The target is the chaperone NapD from Aggregatibacter actinomycetemcomitans.

Target sequence: MNKTDILTMEDAKDWHIVGLVVQGKPQKIPVIRTALLAIPHTEIPTFDENIGKIVAVMQSHDPHVLLKNMESVKEIDGVITVSLIYHQQDEQPE

Starting antibody Fv, with its heavy chain (HC) and light chain (LC) each numbered sequentially: VH: QVQLVQSGAEVKKPGASVKVSCKASGYGFHNYPIHWVRQAPGQGLEWMGYIFPLLGETKYNEKFKGKATMTSDTSASTAYMELSSLRSDDTAVYYCARVGYTSVALAYWGQGTTVTVSS VL: DIVMTQSPSTLSASVGDRVTITCKASQSIQKFLAWYQQKPGKAPKLLISDATKLQSGVPSRFSGSGSGTEFTLTISSLQPDDFATYFCQQDYTSLFTFGQGTKLEIK

Backbone model:
């Protein structure tokens, strides 16, 4: 049994996904987009610079890492608020 | 392994409507918008807008407001784009696309659906 | 709307040539520029995002550069598979716009 097989089986069983709405200053949306995408397993499904809105998806197999990453978003230059849209726990990510 | 598979080619008469489908697999469909991009024969790419299933949100390029209606069915992991009151200059290939992992650039594309409006 | 202007419209080149395609934006888009390749009858393929970020599976002979209003796509040694149409696209705003395209033809 190799390390890759074990990690694949374990990773498929505990997958946490959160959706976030990040409100920021409209002129800071480019900076916020760049900072969000530097966070591991973080993607930006959509944004609207005119209203200062970014929708982000964050994922992790470790919920403590996920919470730490979510909290770091509040420290990004230009972020006003961070609102959780959903939290999903899956055995197998989709 | 994100895949976007579109419905087949359509031939329509002026004044009719058409509904193109885009079936997604390999990711959480509701978490990402499906973008639509048009390419008329011999021409470039035009962004038409998106449907974001999670929020029920659509955004349209102003050029296509009133022409295109974007909807989705999350239970079928399928996005739709309906074109109404077809004219000959609606003849084009219509693509669906999704953003990639590390930017908002369009990394995943359907194979395209050719819509031909006979004059 | 941010207007993206490509040059040249058509480029003739031979296998082995170094090829450069230019894209200009009507206002600063910082680094938020993507490059796509499209072959006849096929969907566009993302080559480069954020001006310089090479996508997975794209040959290293492709590179991007630029920021602000002027960007380039470079193919260091042209291969037969590279004859296609290339589009730039800005995602600085949520209203995406594409350049008109550059057709790269065999000489």
């Amino acid at each position: 049994m190799n390390k890759t097989d074990i990690l694949t089986m374990e990773d498929a069983k505990d997958w946490h996904i959160v959706g976030l709405v990040v409100q920021g200053k409209p002129q800071k949306i480019p900076v916020i987009r760049t900072a969000l995408l530097a966070i591991p397993h973080t993607e930006i499904p959509t944004f609207d610079e005119n209203i200062g809105k970014i929708v982000a998806v964050m994922q992790s197999h470790d919920p403590h890492v996920l919470l730490k990453n979510m909290e770091s978003v509040k420290e990004i230059d230009g972020v006003i608020t961070v609102s959780l849209i959903y939290h999903q726990q899956d055995e197998q990510p989709e | 392994q994100v895949q976007l598979v579109q419905s087949g080619a359509e031939v329509k008469k002026p004044g009719a409507s058409v509904k193109v489908s885009c079936k997604a697999s390999g990711y959480g469909f509701h978490n990402y918008p499906i973008h639509w991009v048009r390419q008329a024969p011999g021409q470039g790419l035009e962004w038409m807008g998106y449907i974001f299933p999670l929020l029920g949100e659509t955004k349209y390029n102003e050029k296509f407001k009133g022409k295109a209606t974007m909807t989705s069915d999350t239970s079928a992991s399928t996005a739709y784009m309906e074109l109404s009151s077809l004219r000959s200059d609606d003849t084009a290939v219509y693509y669906c696309a999704r953003v990639g992992y590390t930017s908002v650039a369009l990394a995943y594309w359907g194979q395209g659906t050719t819509v031909t409006v006979s004059s | 709307d941010i207007v993206m202007t490509q040059s040249p419209s058509t480029l003739s080149a031979s296998v082995g040539d170094r090829v450069t395609i230019t894209c200009k934006a009507s206002q600063s888009i910082q680094k938020f520029l993507a490059w796509y390749q499209q072959k006849p009858g096929k969907a566009p393929k993302l080559l480069i995002s954020d001006a310089t970020k090479l996508q997975s599976g794209v040959p290293s002979r492709f590179s991007g550069s630029g920021s602000g209003t002027e960007f380039t796509l470079t193919i260091s040694s042209l291969q037969p598979d590279d004859f296609a149409t290339y589009f730039c696209q800005q995602d600085y705003t949520s209203l995406f716009t594409f350049g008109q395209g550059t057709k790269l033809e065999i000489k």

Every structure and effect described here comes from computer prediction rather than measurement.

## Round 1: HC G28R

Is the predicted binding of the HC G28R variant stronger or weaker than that of the starting design?

Stronger. HC Gly28, in CDR-H1, has no lasting contact with the target. Arginine reaches target Gln88, Asp90 and Glu94, forming salt bridges with both acidic residues and a backbone hydrogen bond with Glu94. A long, positive side chain probably suits this acidic stretch near the target's C-terminus. The variant becomes the running best.

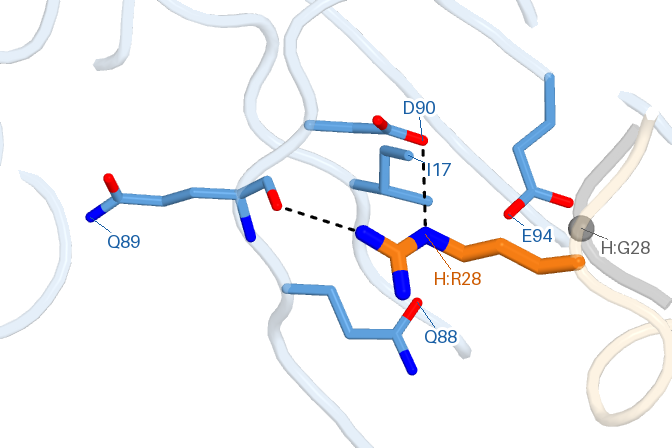
HC G28R, with the old residue in gray, the new one in orange, and target residues including Gln88, Asp90 and Glu94 in blue. The close-ups each come from a single predicted structure, whose polar contacts are dashed; the text counts only contacts that most of the models share.

## Round 2: HC N31L

Is HC N31L tolerated without loss of predicted affinity?

Yes, and predicted affinity even improves. In the running best, HC Asn31 of CDR-H1 hydrogen-bonds to target Tyr86, Gln88 and Glu94. Leucine gives up those bonds, stays against Tyr86 and adds target Val57, suggesting that this patch prefers a hydrophobic partner.

Its neighbours adjust too. HC His30 now touches and hydrogen-bonds to target Tyr86, while HC Arg28 loses its salt bridge with target Glu94 and meets target Ile17. The edit joins G28R in the running best.

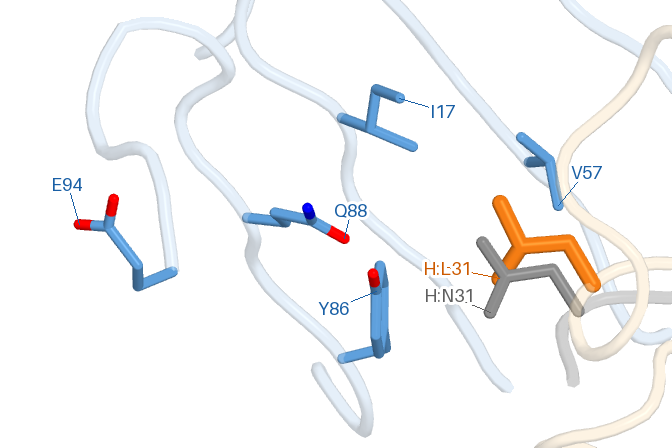
HC N31L beside target Val57, Tyr86, Gln88 and Glu94.

## Round 3: HC Y50E

In which direction, if any, does HC Y50E move predicted binding?

It moves little either way. HC Tyr50, in CDR-H2, rests against target Thr46. Glutamate hydrogen-bonds to that threonine instead, and HC Pro33 loses its contact with it. Threonine offers both a methyl and a hydroxyl group, so one kind of contact may compensate for the other. The running best keeps tyrosine.

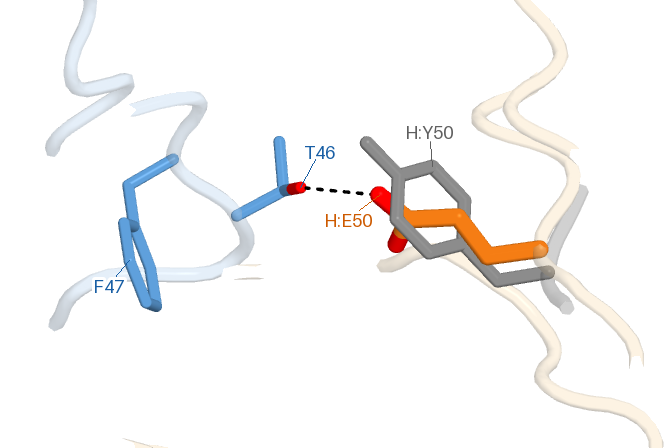
HC Y50E near target Thr46 and Phe47.

## Round 4: HC P33K

What is the net effect on modelled binding when the running best receives HC P33K?

A large net loss. HC Pro33, in CDR-H1, lies against target Pro45 and Thr46. Lysine retains both contacts and adds a hydrogen bond to Thr46. Elsewhere, however, target Tyr86 loses its hydrogen bond with HC His30 and its contact with HC Leu54, HC Tyr50 leaves target Thr46, and HC Glu57 comes near the like-charged target Asp48.

Replacing a compact, rigid ring with a longer side chain may disturb how the surrounding loops sit. The edit is dropped.

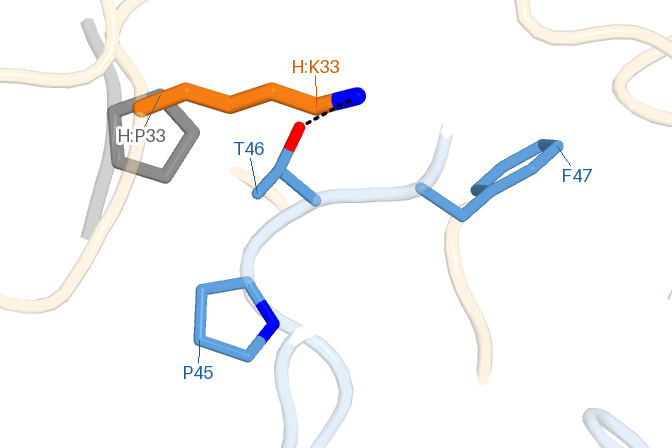
HC P33K with target Pro45, Thr46 and Phe47.

## Round 5: LC S94L

Do the predictions make LC S94L worth pursuing?

Not for binding, which is predicted to stay about the same. LC Ser94, in CDR-L3, touches target Phe47 and makes two hydrogen bonds to target Glu49. Leucine has no hydroxyl, keeps only the backbone bond, and leans on target Asp48 instead of Phe47. The serine's side-chain bond therefore seems replaceable, but the running best stays as it is.

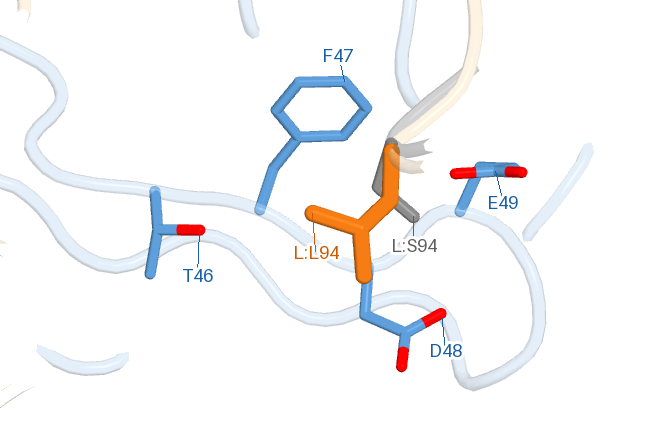
LC S94L alongside target Phe47, Asp48 and Glu49.

## Round 6: LC Y92F

Is LC Y92F expected to make the binder stickier toward the target?

No, it is expected to bind much as before. LC Tyr92, in CDR-L3, sits against target Pro30 and makes a backbone hydrogen bond to target Arg33. Phenylalanine does both, so the tyrosine hydroxyl appears to add little at this helix. The edit is not carried forward.

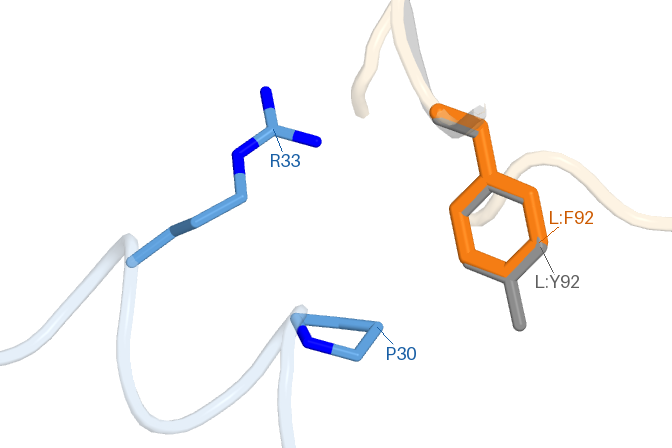
LC Y92F next to target Pro30 and Arg33.

## Round 7: HC Y101F

Which word fits the computed binding of the HC Y101F variant: stronger or weaker?

Neither; it is about equal to that of the running best. HC Tyr101, in CDR-H3, lies against target Glu43, and phenylalanine preserves the contact without a hydroxyl. A salt bridge also appears between HC Arg98 and target Glu43, though it brings no evident benefit. Tyrosine stays.

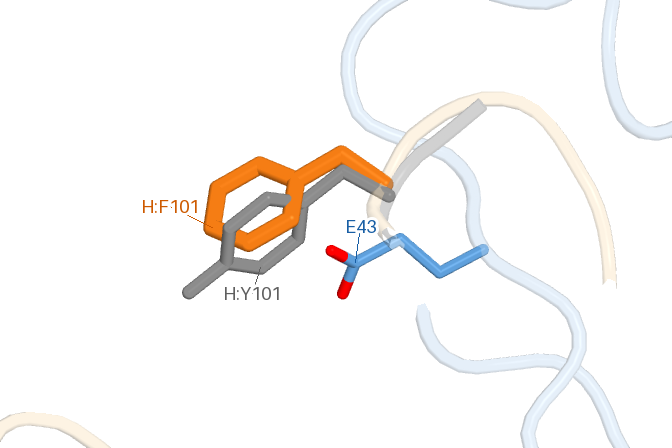
HC Y101F beside target Glu43.

## Round 8: HC K59G

Can the binder take HC K59G without losing predicted affinity?

No, predicted affinity falls sharply. HC Lys59, in CDR-H2, forms a salt bridge with target Asp48, whereas glycine makes no persistent contact. The missing charge pair is a tempting explanation, but glycine also removes the entire side chain and loosens the backbone. The loss may therefore reflect weaker local structural support. The edit is discarded.

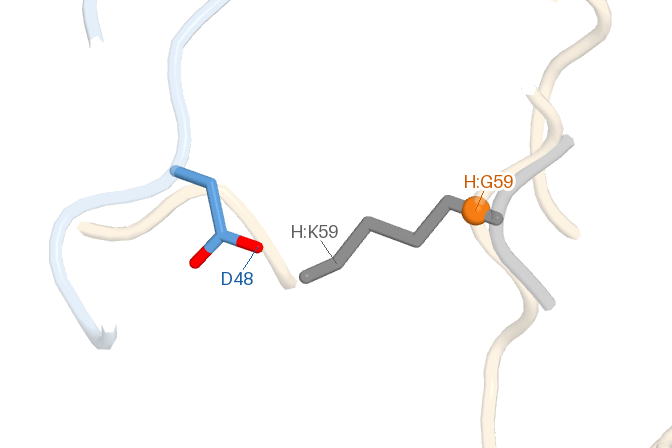
HC K59G near target Asp48.

## Round 9: HC P33I

Does modelled binding go up, go down or hold level with HC P33I?

It goes down, and by a lot. Isoleucine touches target Pro45 and Thr46 just as proline does, while HC Tyr50 switches from packing against Thr46 to hydrogen-bonding with it. These small differences do not explain so large a drop. As with lysine, extra bulk or the loss of proline's backbone restraint may be responsible. The running best retains proline.

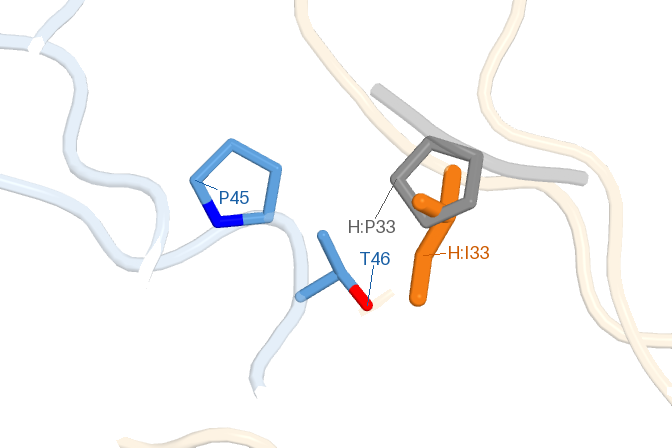
HC P33I with target Pro45 and Thr46.

## Round 10: HC Y32F

What does HC Y32F do, on balance, to predicted binding?

It has essentially no net effect. HC Tyr32, in CDR-H1, contacts target Glu43 and Pro45 and hydrogen-bonds to Glu43. Phenylalanine loses the bond but keeps both packing contacts. The hydroxyl seems dispensable, perhaps because water can satisfy the glutamate equally well. The running best is unchanged.

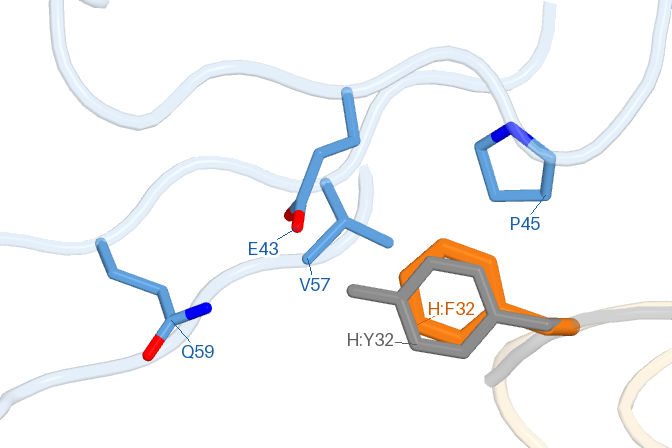
HC Y32F among target Glu43, Pro45, Val57 and Gln59.

## Round 11: HC Y101N

Is the HC Y101N variant worth following up for its predicted binding?

No, it is predicted to bind about as well as the running best. Asparagine is much smaller than tyrosine, yet it still touches target Glu43. Together with the phenylalanine result, this suggests that the CDR-H3 position needs neither an aromatic ring nor its hydroxyl. The edit is set aside.

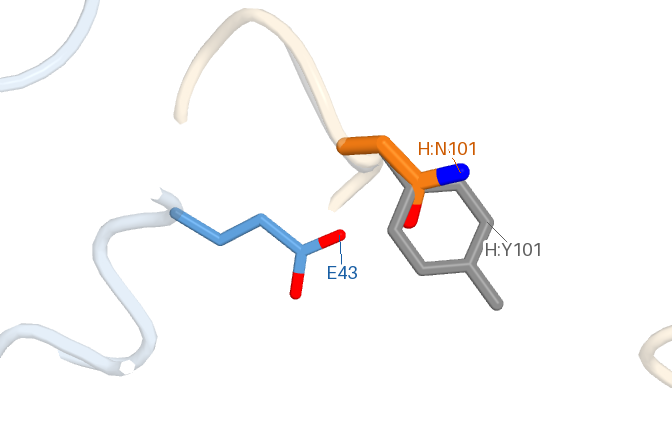
HC Y101N next to target Glu43.

## Round 12: LC F32Y

Is LC F32Y predicted to tighten the binder's grip on the target?

No, the predicted grip is weaker. LC Phe32, in CDR-L1, rests on target Pro30 and Arg33 in a helix. Tyrosine keeps these contacts and adds hydrogen bonds to target Thr34 and the backbone of Pro30, so the contacts alone do not account for the loss. Possibly the hydroxyl costs more to strip of water and accommodate than its bonds repay. Phenylalanine stays.

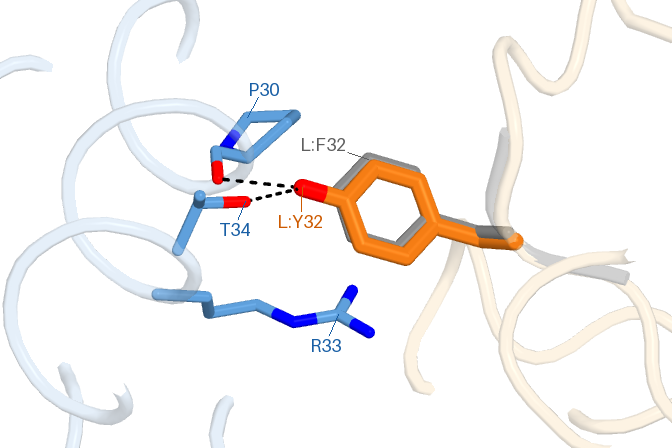
LC F32Y beside target Pro30, Arg33 and Thr34.

## Round 13: LC Q30D

Stronger or weaker: how is the LC Q30D variant predicted to bind?

Neither; it comes out about equal. LC Gln30, in CDR-L1, only grazes target Pro30, and the same is true of aspartate. With so little contact, a shorter side chain and a negative charge probably have little to act on. The edit is not adopted.

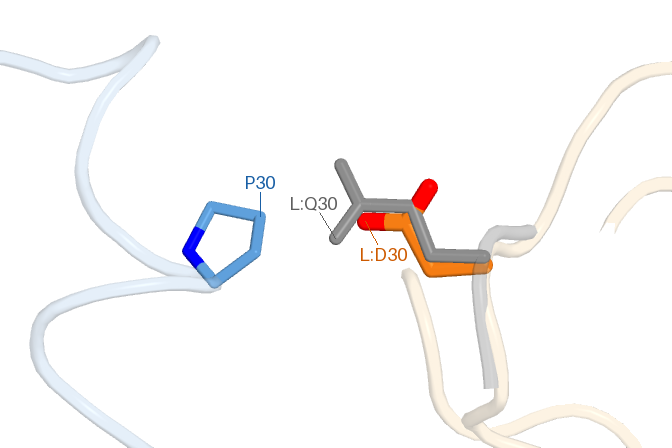
LC Q30D near target Pro30.

## Round 14: LC Y92I

Does computed affinity hold up under LC Y92I?

Yes, the edit is tolerated with computed affinity about unchanged. Like tyrosine and phenylalanine, isoleucine contacts target Pro30 and keeps the backbone hydrogen bond to target Arg33. An aliphatic surface apparently serves as well as a ring against proline, and a backbone bond needs no particular side chain. The running best keeps tyrosine.

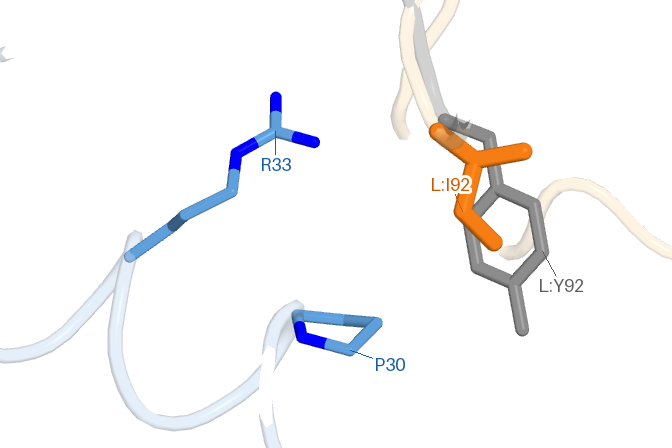
LC Y92I with target Pro30 and Arg33.

## Round 15: HC P33M

Which way, if at all, does predicted binding shift for the HC P33M variant?

Steeply downward. Methionine maintains proline's contacts with target Pro45 and Thr46, but the rest of CDR-H1 changes partners. HC His30 and Leu31 stop packing against target Tyr86, HC Leu31 picks up target Ile17, and HC Tyr32 leaves target Pro45.

Charged, branched and flexible hydrophobic replacements all fare badly, which points to a need for proline's compact shape or rigidity. The edit is rejected.

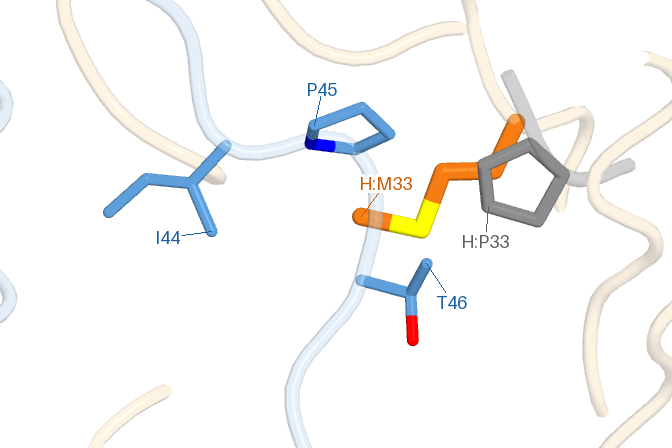
HC P33M alongside target Ile44, Pro45 and Thr46.

## Round 16: HC K59H

What net change in computed binding follows from adding HC K59H to the running best?

None to speak of. Histidine gives up lysine's salt bridge and only brushes target Asp48. This helps interpret the glycine result: both edits remove the bridge, but only glycine is costly. Having a substantial side chain here probably matters more than pairing the charges. Lysine remains in place.

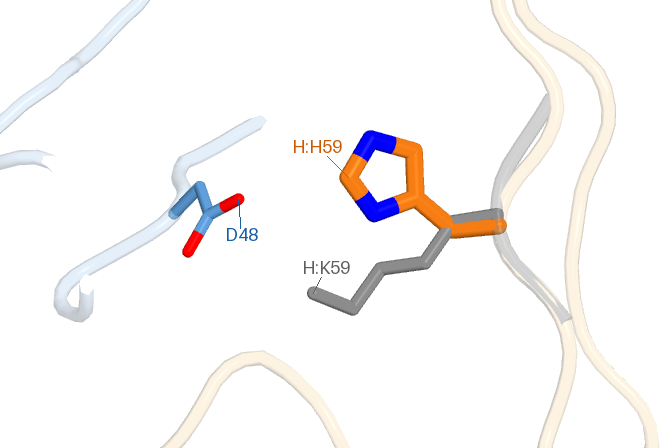
HC K59H beside target Asp48.

## Round 17: HC F52L

Does predicted binding give a reason to pursue HC F52L?

No, it is about unchanged. HC Phe52, in CDR-H2, covers target Pro45, Thr46 and Val55. Leucine no longer reaches Pro45 but holds the other two, so a smaller hydrophobic side chain seems sufficient on these strands. The running best keeps phenylalanine.

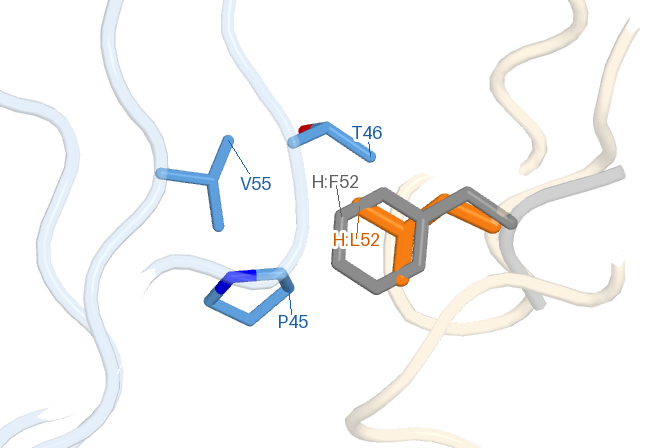
HC F52L near target Pro45, Thr46 and Val55.

## Round 18: HC E57W

Should HC E57W be expected to make the binder stickier?

No, predicted binding stays much the same. HC Glu57, in CDR-H2, forms a salt bridge with target Lys53. Tryptophan replaces it with packing against target Thr46, Lys53 and Val55. Nearby, HC Leu54 gains target Ile85 and HC Tyr50 hydrogen-bonds to target Thr46, while HC Pro33 loses Thr46 and HC Phe52 loses target Pro45. The gains and losses plausibly cancel, and the edit is not kept.

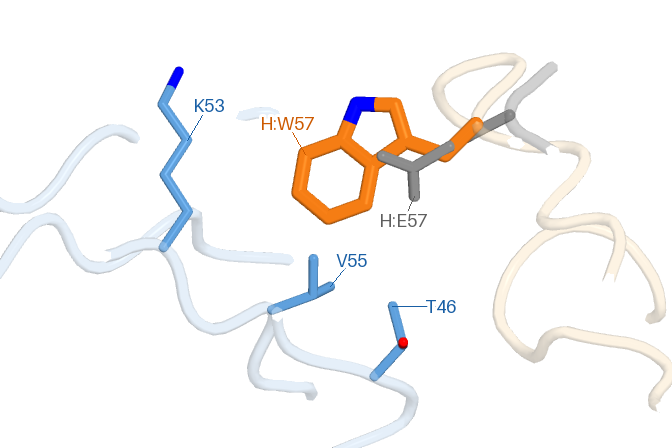
HC E57W with target Thr46, Lys53 and Val55.

## What NapD wants from a binder

The best design overall carries HC G28R and HC N31L, and is predicted to bind far better than the starting design, with a confidently modelled interface.

Final sequence: VH: QVQLVQSGAEVKKPGASVKVSCKASGYRFHLYPIHWVRQAPGQGLEWMGYIFPLLGETKYNEKFKGKATMTSDTSASTAYMELSSLRSDDTAVYYCARVGYTSVALAYWGQGTTVTVSS VL: DIVMTQSPSTLSASVGDRVTITCKASQSIQKFLAWYQQKPGKAPKLLISDATKLQSGVPSRFSGSGSGTEFTLTISSLQPDDFATYFCQQDYTSLFTFGQGTKLEIK

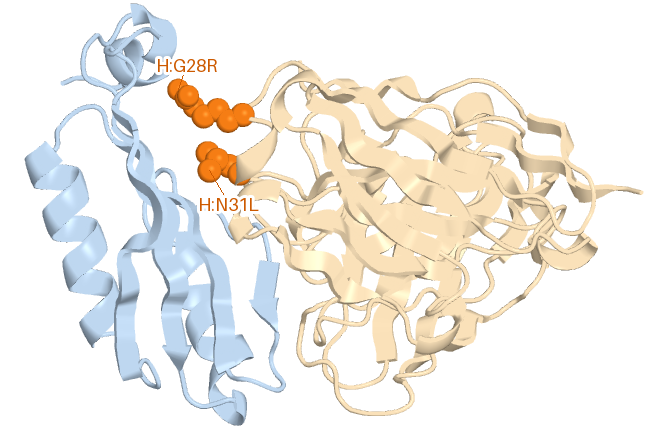
The whole final complex, with the target in pale blue, the binder in pale orange, and the side chains from HC G28R and N31L as orange spheres.

The predictions favor building on CDR-H1, with a long, positive side chain at HC 28 facing target Asp90 and a hydrophobic one at HC 31 against target Val57 and Tyr86. They strongly favor keeping HC Pro33 against target Pro45 and Thr46, and a substantial side chain such as lysine or histidine at HC 59. At LC 32, they prefer phenylalanine against target Pro30 and Arg33.

HC Val104 also contacts target Ile44 and Phe47, and LC Asp91 forms a salt bridge with target Arg33, although neither is tested by an edit. HC 32, 50, 52, 57 and 101 and LC 30, 92 and 94 each accept the replacements tried, without a predicted gain.

The predictions argue against bulkier residues at HC 33, glycine at HC 59 and a ring hydroxyl at LC 32. They also discourage adding hydrogen bonds for their own sake: on this surface, a side chain that gives them up can improve predicted binding, and one that adds them can weaken it.